# Reading the interface between a minibinder and an antirestriction protein

The starting design is a 64-residue, three-helix minibinder that rests its first and third helices against an antirestriction protein from Pseudomonadota.

Target sequence: MFYPVYAWLRRLCERYNGAYWHYYTLSDGGFYLAPDLAEGLETEVDGTGLRGELSADAAGIVATLFALGQLAAEIAGTDAAGALIDRYHFLRGFAAGHPEAAAIYRAID

Starting design: MSKKEIQELFEELLKIQDKMPKDPKKAAEELIKVLEKLDYDSMSESMQNFADFMYDGAESIRNQ

A model of the two together, with the target as the first chain:
């Protein structure tokens, strides 16, 4: 699931040569990466949406959640695992308040 | 990658996260250096995907 979402984001960024990746930090210490292309992405999502329902911002959240979950599984039982698991839960909790929460949660289910 | 190596990577990423709001370009350069130290071909598929994702993001931010 992560790689198809990531491949779509990659193609979108290549297509929009002025696209900016943003590193979003959350008040609780969570983070995610996504292009800040809300206006351009809404125009292009119909033509490029691998998911059909996700903006680039929501897809960035989904990609980051999958990445964090995979990493957490690989370091289970280490001292750093707690901090990583915290970031996963911070971002997952942030997603519940996102305008696209239903689509995000469907994608990570 | 060993669990110890992944743990060290994540500790570095947390330090870079703290810098990202203050100096995004410098933080992105540091992230790229950390990612370039990884033995990519020896990593699991999940770690390779993570590294690719972070590298693309950091490269974009550095070039802004």

On binder helix 1, Phe10 and Leu14 lie against target Ala83, Leu84 and Arg87, while Gln17 meets target Tyr23 and Phe31. On helix 3, Phe53 sits in a largely hydrophobic pocket that includes target Tyr6, Trp21 and Leu33, and binder Asp56 pairs with target Arg10.

All structures and binding changes here are computed by a model, not measured. Each candidate is made from, and compared with, the best design so far, called the working design. Substitutions are always in the binder.

## 1. F10Y, Q17A, N49A

What do F10Y, Q17A and N49A do to predicted binding?

Result: They weaken it, and the starting design stays. Originally, binder Phe10 touches target Ala83 and Leu84, binder Gln17 touches target Tyr23 and Phe31 and hydrogen-bonds to the Gly29 backbone, and binder Asn49 meets target Phe2. The candidate cannot be placed reliably. The alanines probably remove useful surface, but no substitution can be singled out.

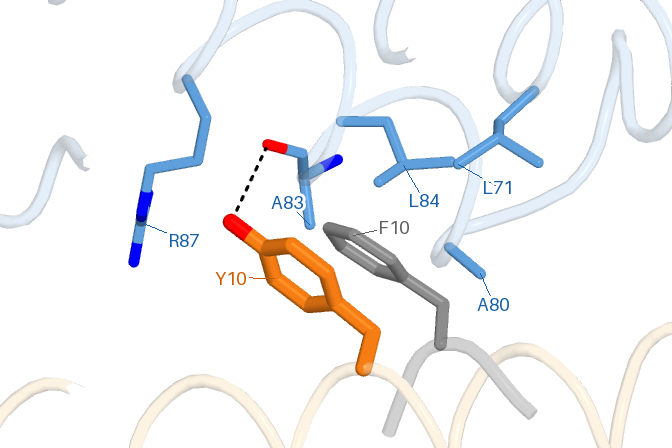
F10Y near target Leu71, Ala83 and Leu84, with the old side chain gray, the new one orange and target residues blue. Only one of the repeated predictions is pictured each time, with dashes for its possible hydrogen bonds; the description keeps to bonds found in a majority of the models.

## 2. S44T

Is S44T deleterious to predicted binding?

Result: No, it is highly advantageous in the model, and this becomes the working design. In a binder loop, Ser44 hydrogen-bonds to target Glu74; Thr44 packs against it instead. Threonine keeps the hydroxyl and adds a methyl group, which may improve the fit or steady the loop. Helix 1 contacts also shift: binder Phe10 gains target Leu71, and binder Gln7 trades target Ala80 for Ile75.

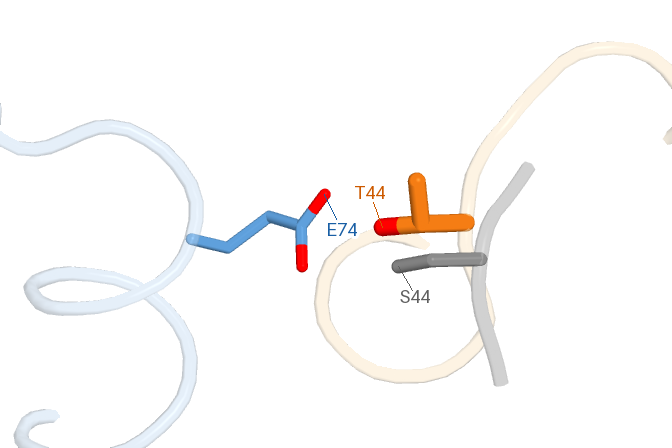
S44T beside target Glu74.

## 3. F10L, Q17D, P21K

Is the F10L, Q17D, P21K candidate affinity-enhancing, affinity-reducing or neutral?

Result: It is predicted to be strongly affinity-reducing and is dropped. Binder position 10 moves from target Leu71 to Ala80 and Leu84, while Lys21 keeps the proline's contact with target Thr25. Binder Asp17 gains a salt bridge to target Arg87 but gives up Tyr23 and Phe31. A new ion pair evidently does not guarantee a better interface.

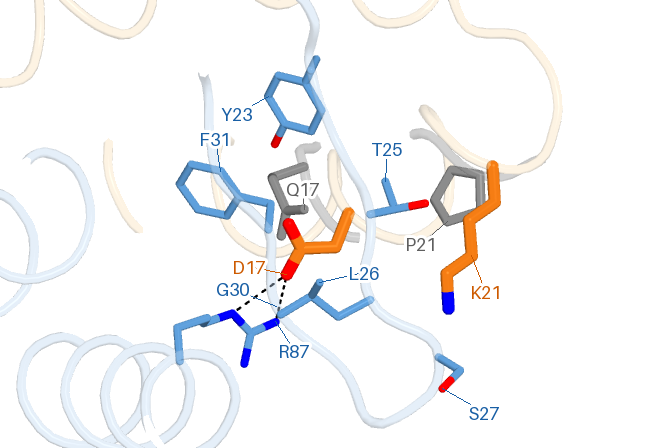
Q17D and P21K with target Tyr23, Thr25, Phe31 and Arg87.

## 4. D18Q, S46K, M47Y

Is it correct that the D18Q, S46K, M47Y candidate outperforms the working design?

Result: No, it is predicted to underperform badly and is set aside. In the working design, Asp18 pairs with target Arg87, Ser46 touches target Glu74, and Met47 touches target Leu71. The candidate has no dependable pose. Losing the charge at 18 or crowding position 47 could each contribute.

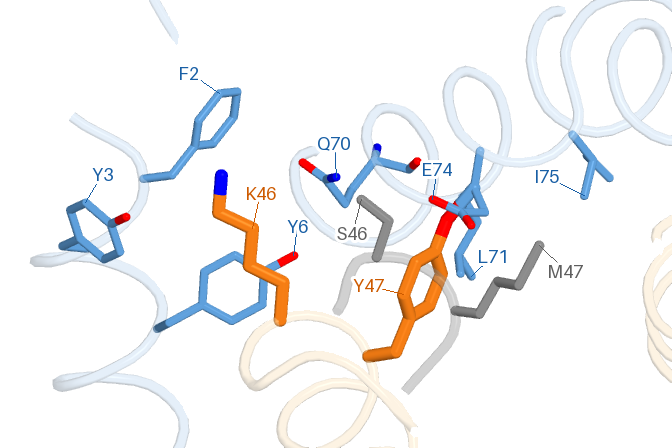
M47Y and S46K near target Gln70, Leu71, Glu74 and Ile75.

## 5. K3L

Would the K3L candidate outcompete the working design for the target?

Result: No, it is expected to lose by a wide margin, so Lys3 stays. This binder lysine has no lasting target contact in the working design, yet with leucine the model finds no convincing arrangement of the complex. The contacts do not explain the loss.

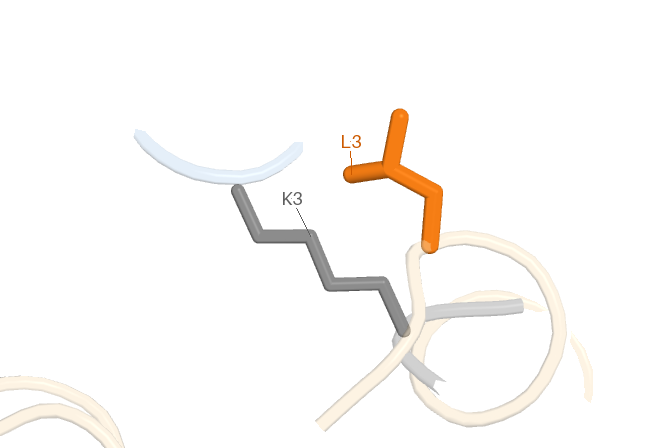
K3L laid onto the earlier design's pose, with no target residue close enough to draw.

## 6. L31I

What does L31I do to predicted binding?

Result: It weakens it, and Leu31 is kept. Neither side chain at this helix 2 position consistently touches the target. Elsewhere, binder Met54 loses target Tyr23, and the binder's Phe53 backbone gains a hydrogen bond to target Tyr6. Isoleucine branches close to the backbone and may disturb packing between the binder's helices.

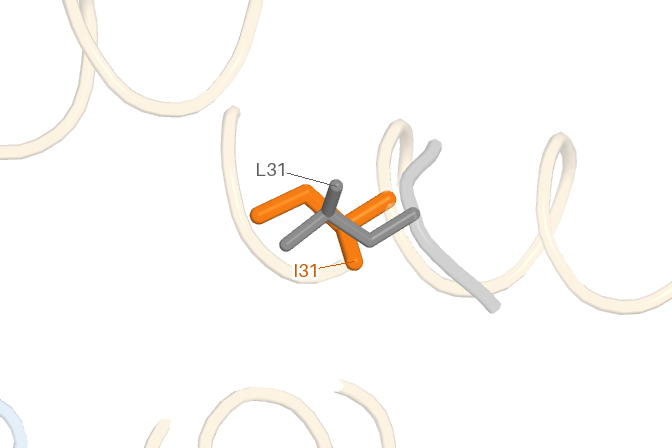
L31I, with no target residue near enough to show.

## 7. Q17D

Is Q17D on its own deleterious to predicted binding?

Result: Yes, severely so, and Gln17 remains. The binder's glutamine lies against target Tyr23 and Phe31, whereas the aspartate candidate cannot be positioned with confidence. Aspartate is shorter and charged, so it probably reaches these rings poorly and is costly to shield from water. This substitution could account for much of candidate 3's loss.

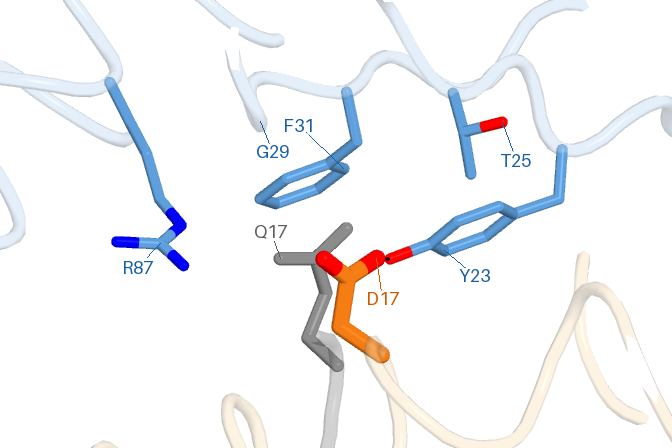
Q17D among target Tyr23, Gly29, Phe31 and Arg87.

## 8. M47V

Does M47V count as affinity-enhancing, affinity-reducing or neutral?

Result: It is affinity-reducing in the model and is not kept. Binder Met47 touches target Leu71, and valine touches both Leu71 and Glu74. However, binder Phe10 loses target Leu71 as binder Ile6 gains it. That rearrangement, or valine's weaker preference for helices, may outweigh the added contact.

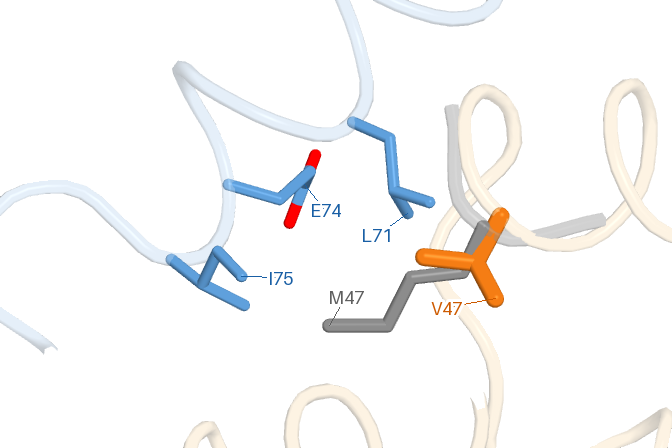
M47V with target Leu71, Glu74 and Ile75.

## 9. Q7F, L14I, F53W

Is it fair to say that the Q7F, L14I, F53W candidate outperforms the working design?

Result: No, its computed performance is far poorer, and it is dropped. Binder Phe7 keeps target Ile75 and Thr78, but binder Ile14 loses target Ala83. Binder Trp53 occupies the phenylalanine's pocket without touching target Phe2, and nearby binder Phe50 and Met54 lose target Leu84 and Tyr23, respectively. The larger ring may displace helix 3, though it is not tested alone.

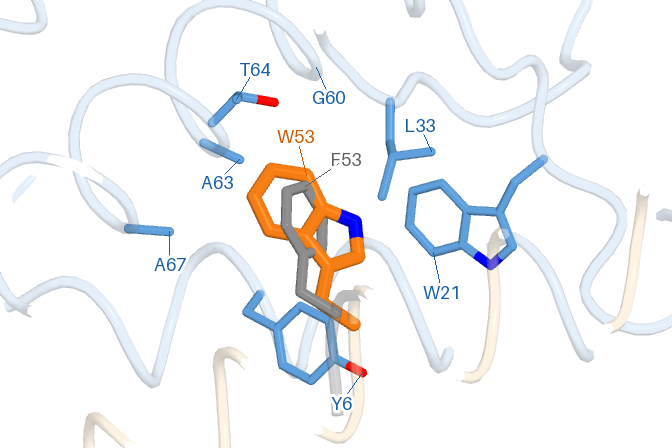
F53W among target Tyr6, Trp21, Leu33 and Thr64.

## 10. Q7T, E11L, M54I

Would a candidate with Q7T, E11L and M54I outcompete the working design?

Result: Yes, the prediction is that it would, and all three substitutions join S44T in the working design. Binder Glu11 sits close to the like charge of target Asp79; leucine instead packs against Asp79 and Ala80, plausibly relieving repulsion. Binder Thr7 retains target Ile75 and Thr78. Binder Ile54 keeps target Phe31 but leaves Tyr23, which binder Leu31 now touches. The credit belongs to the combination.

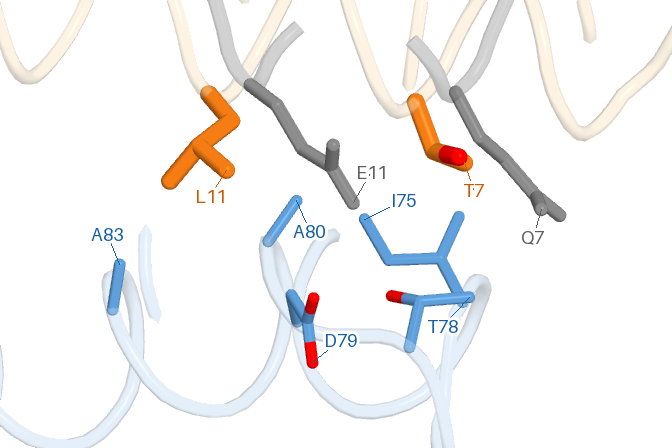
Q7T and E11L with target Ile75, Thr78, Asp79 and Ala80.

## 11. Q17D

What does Q17D do to predicted binding in this updated background?

Result: It again weakens it greatly and is rejected. Binder Gln17 still rests on target Tyr23 and Phe31, and aspartate again leaves the pose uncertain. The repeat supports the inference that this aromatic patch suits a longer, neutral side chain.

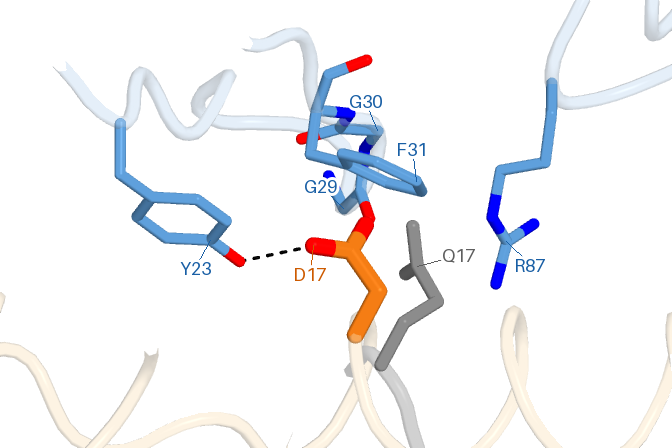
Q17D near target Tyr23, Gly30, Phe31 and Arg87.

## 12. K33E, F53M, D56N

Are K33E, F53M and D56N together deleterious to predicted binding?

Result: Yes, and the working design stands. Binder position 33 makes no regular target contact either way. Binder Met53 reaches target Leu9 but loses Tyr6, Trp21 and Ala63. Binder Asn56 keeps target Trp21 while losing the hydrogen bond to Tyr6 and the salt bridge to Arg10. Binder Glu45 picks up that arginine, apparently without making up for the missing ring and charge.

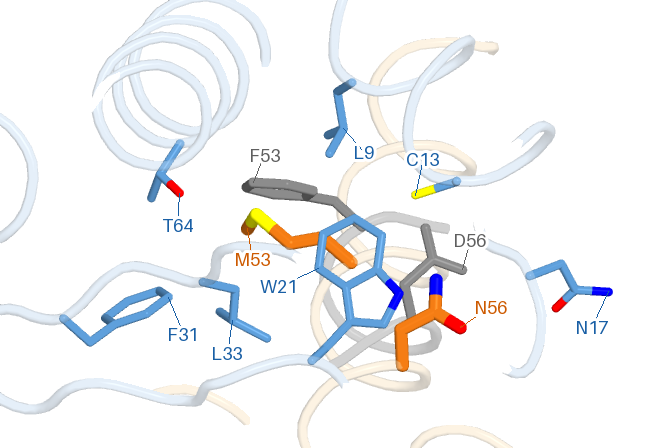
F53M and D56N with target Leu9, Trp21, Leu33 and Thr64.

## 13. D18E

How should D18E be classified: affinity-enhancing, affinity-reducing or neutral?

Result: It is computed to be affinity-reducing, so Asp18 stays. Both binder side chains form a salt bridge with target Arg87, and the contacts offer no explanation. One possibility is that the longer, more flexible glutamate costs more to hold in place.

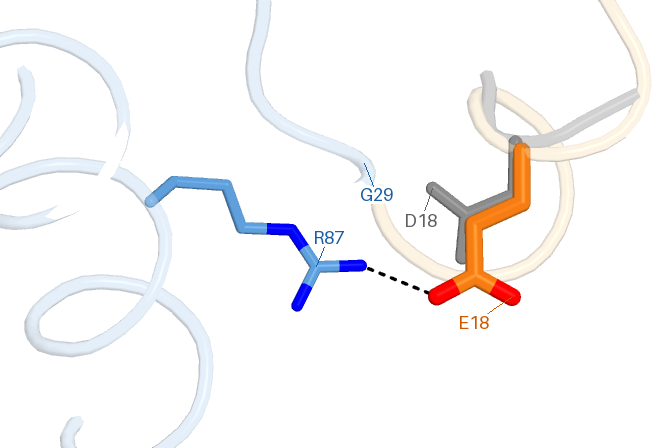
D18E with target Gly29 and Arg87.

## 14. F10L, L31E, M47E

Is it correct that the F10L, L31E, M47E candidate outperforms the working design?

Result: No, it underperforms in the model and is discarded. Binder Leu10 only grazes target Leu71, and binder Glu31 loses the leucine's contact with target Tyr23. Binder Glu47 meets target Leu71 more fully than methionine does, but brings its negative charge near target Glu74. Repulsion and lost packing may both contribute.

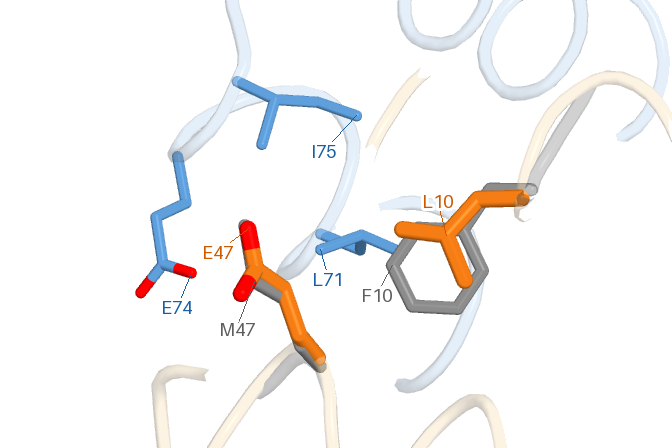
M47E and F10L near target Leu71, Glu74 and Ile75.

## 15. A51S

Would the A51S candidate outcompete the working design?

Result: Plausibly not; the model finds them evenly matched, and Ala51 is retained. Neither residue at this helix 3 position engages the target steadily, so the added hydroxyl seems to be tolerated without helping.

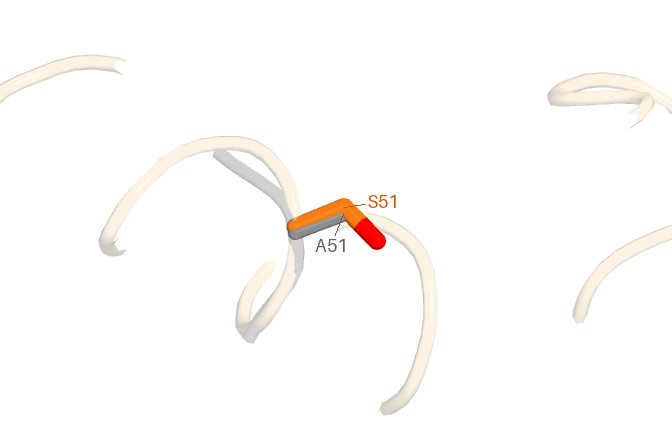
A51S, with no target residue within drawing range.

## 16. L14V, I54Y, I61V

What do L14V, I54Y and I61V do to predicted binding?

Result: They weaken it sharply, and none is kept. Binder Val14 holds target Ala83 and Arg87 but no longer reaches Leu84. Binder Tyr54 and Val61 preserve contact with target Phe31 and Tyr23, respectively, although binder Leu31 loses Tyr23. Shortening two side chains while enlarging another may spoil the fit, but their effects cannot be separated.

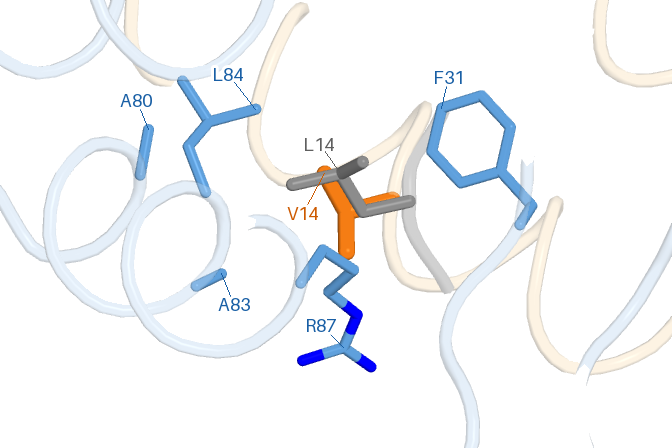
L14V with target Ala83, Leu84 and Arg87.

## 17. F10L, K22E, L38Y

Are F10L, K22E and L38Y deleterious to predicted binding?

Result: No, together they are about neutral, and the working design is unchanged. Binder Leu10 keeps target Leu71 and adds Ala80, while binder positions 22 and 38 have no persistent target contact before or after. Leucine can apparently serve at position 10, so F10L need not be the cause of the losses in candidates 3 and 14.

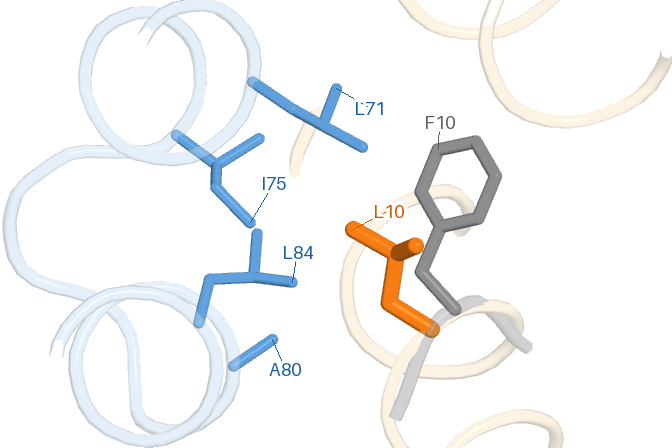
F10L among target Leu71, Ile75, Ala80 and Leu84.

## 18. L31F, M47H, I61F

Is the L31F, M47H, I61F candidate affinity-enhancing, affinity-reducing or neutral?

Result: It is predicted to be strongly affinity-reducing and is not adopted. Binder Leu31 and Ile61 both lean on target Tyr23, and binder Met47 brushes target Leu71, Glu74 and Ile75. Rings at these positions may cause crowding, but without a trustworthy pose that remains a guess.

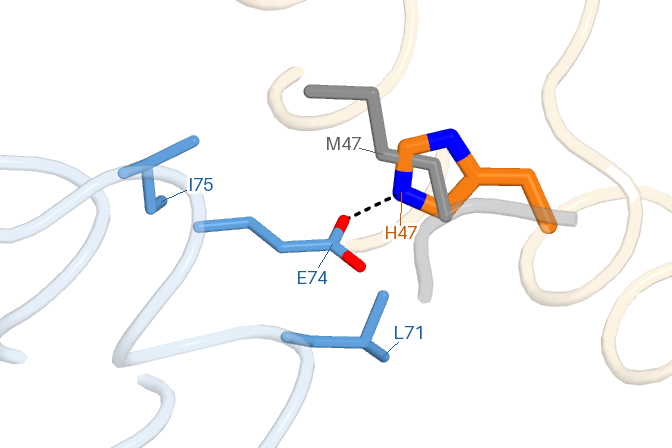
M47H beside target Leu71, Glu74 and Ile75.

## The overall best design

The best design is candidate 10, carrying Q7T, E11L, S44T and M54I. It is predicted to bind far better than the start, and its interface is modelled with confidence.

Final sequence: MSKKEITELFLELLKIQDKMPKDPKKAAEELIKVLEKLDYDSMTESMQNFADFIYDGAESIRNQ

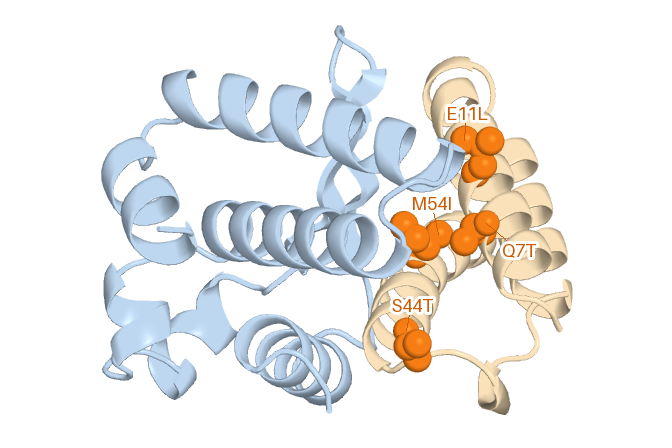
The whole final complex, with the target pale blue, the binder pale orange and side chains that differ from the start as orange spheres.

## What does this target want from a binder?

Along binder helix 1, the predictions favor hydrophobic side chains: Phe10 on target Leu71, Leu11 on target Asp79 and Ala80, and Leu14 on target Ala83, Leu84 and Arg87. Leucine also appears acceptable at position 10. Further along, they favor neutral Gln17 against target Tyr23 and Phe31, and the short acid Asp18 paired with target Arg87.

In the binder loop, threonine at 44 gives the clearest gain from a single substitution. In the final model it both packs against and hydrogen-bonds to target Glu74.

On binder helix 3, the favored design sets Phe50 against target Ala67, Leu71 and Leu84, and Phe53 in the pocket around target Tyr6, Trp21 and Leu33. Binder Asp56 supplies an acid for target Arg10, and binder Ser60 hydrogen-bonds to the target backbone at Ala19 and Trp21. The binder's aliphatic Leu31, Ile54 and Ile61 cover the target's Tyr23 and Phe31 patch.

The predictions argue most directly against Q17D and K3L, and less strongly against D18E, L31I and M47V, so even conservative or noncontacting substitutions can be costly. Evidence from combinations also suggests avoiding acids beside target Glu74 or Asp79, replacements for binder Leu14 or Phe53, and bulky rings at binder positions 31, 47, 54 and 61.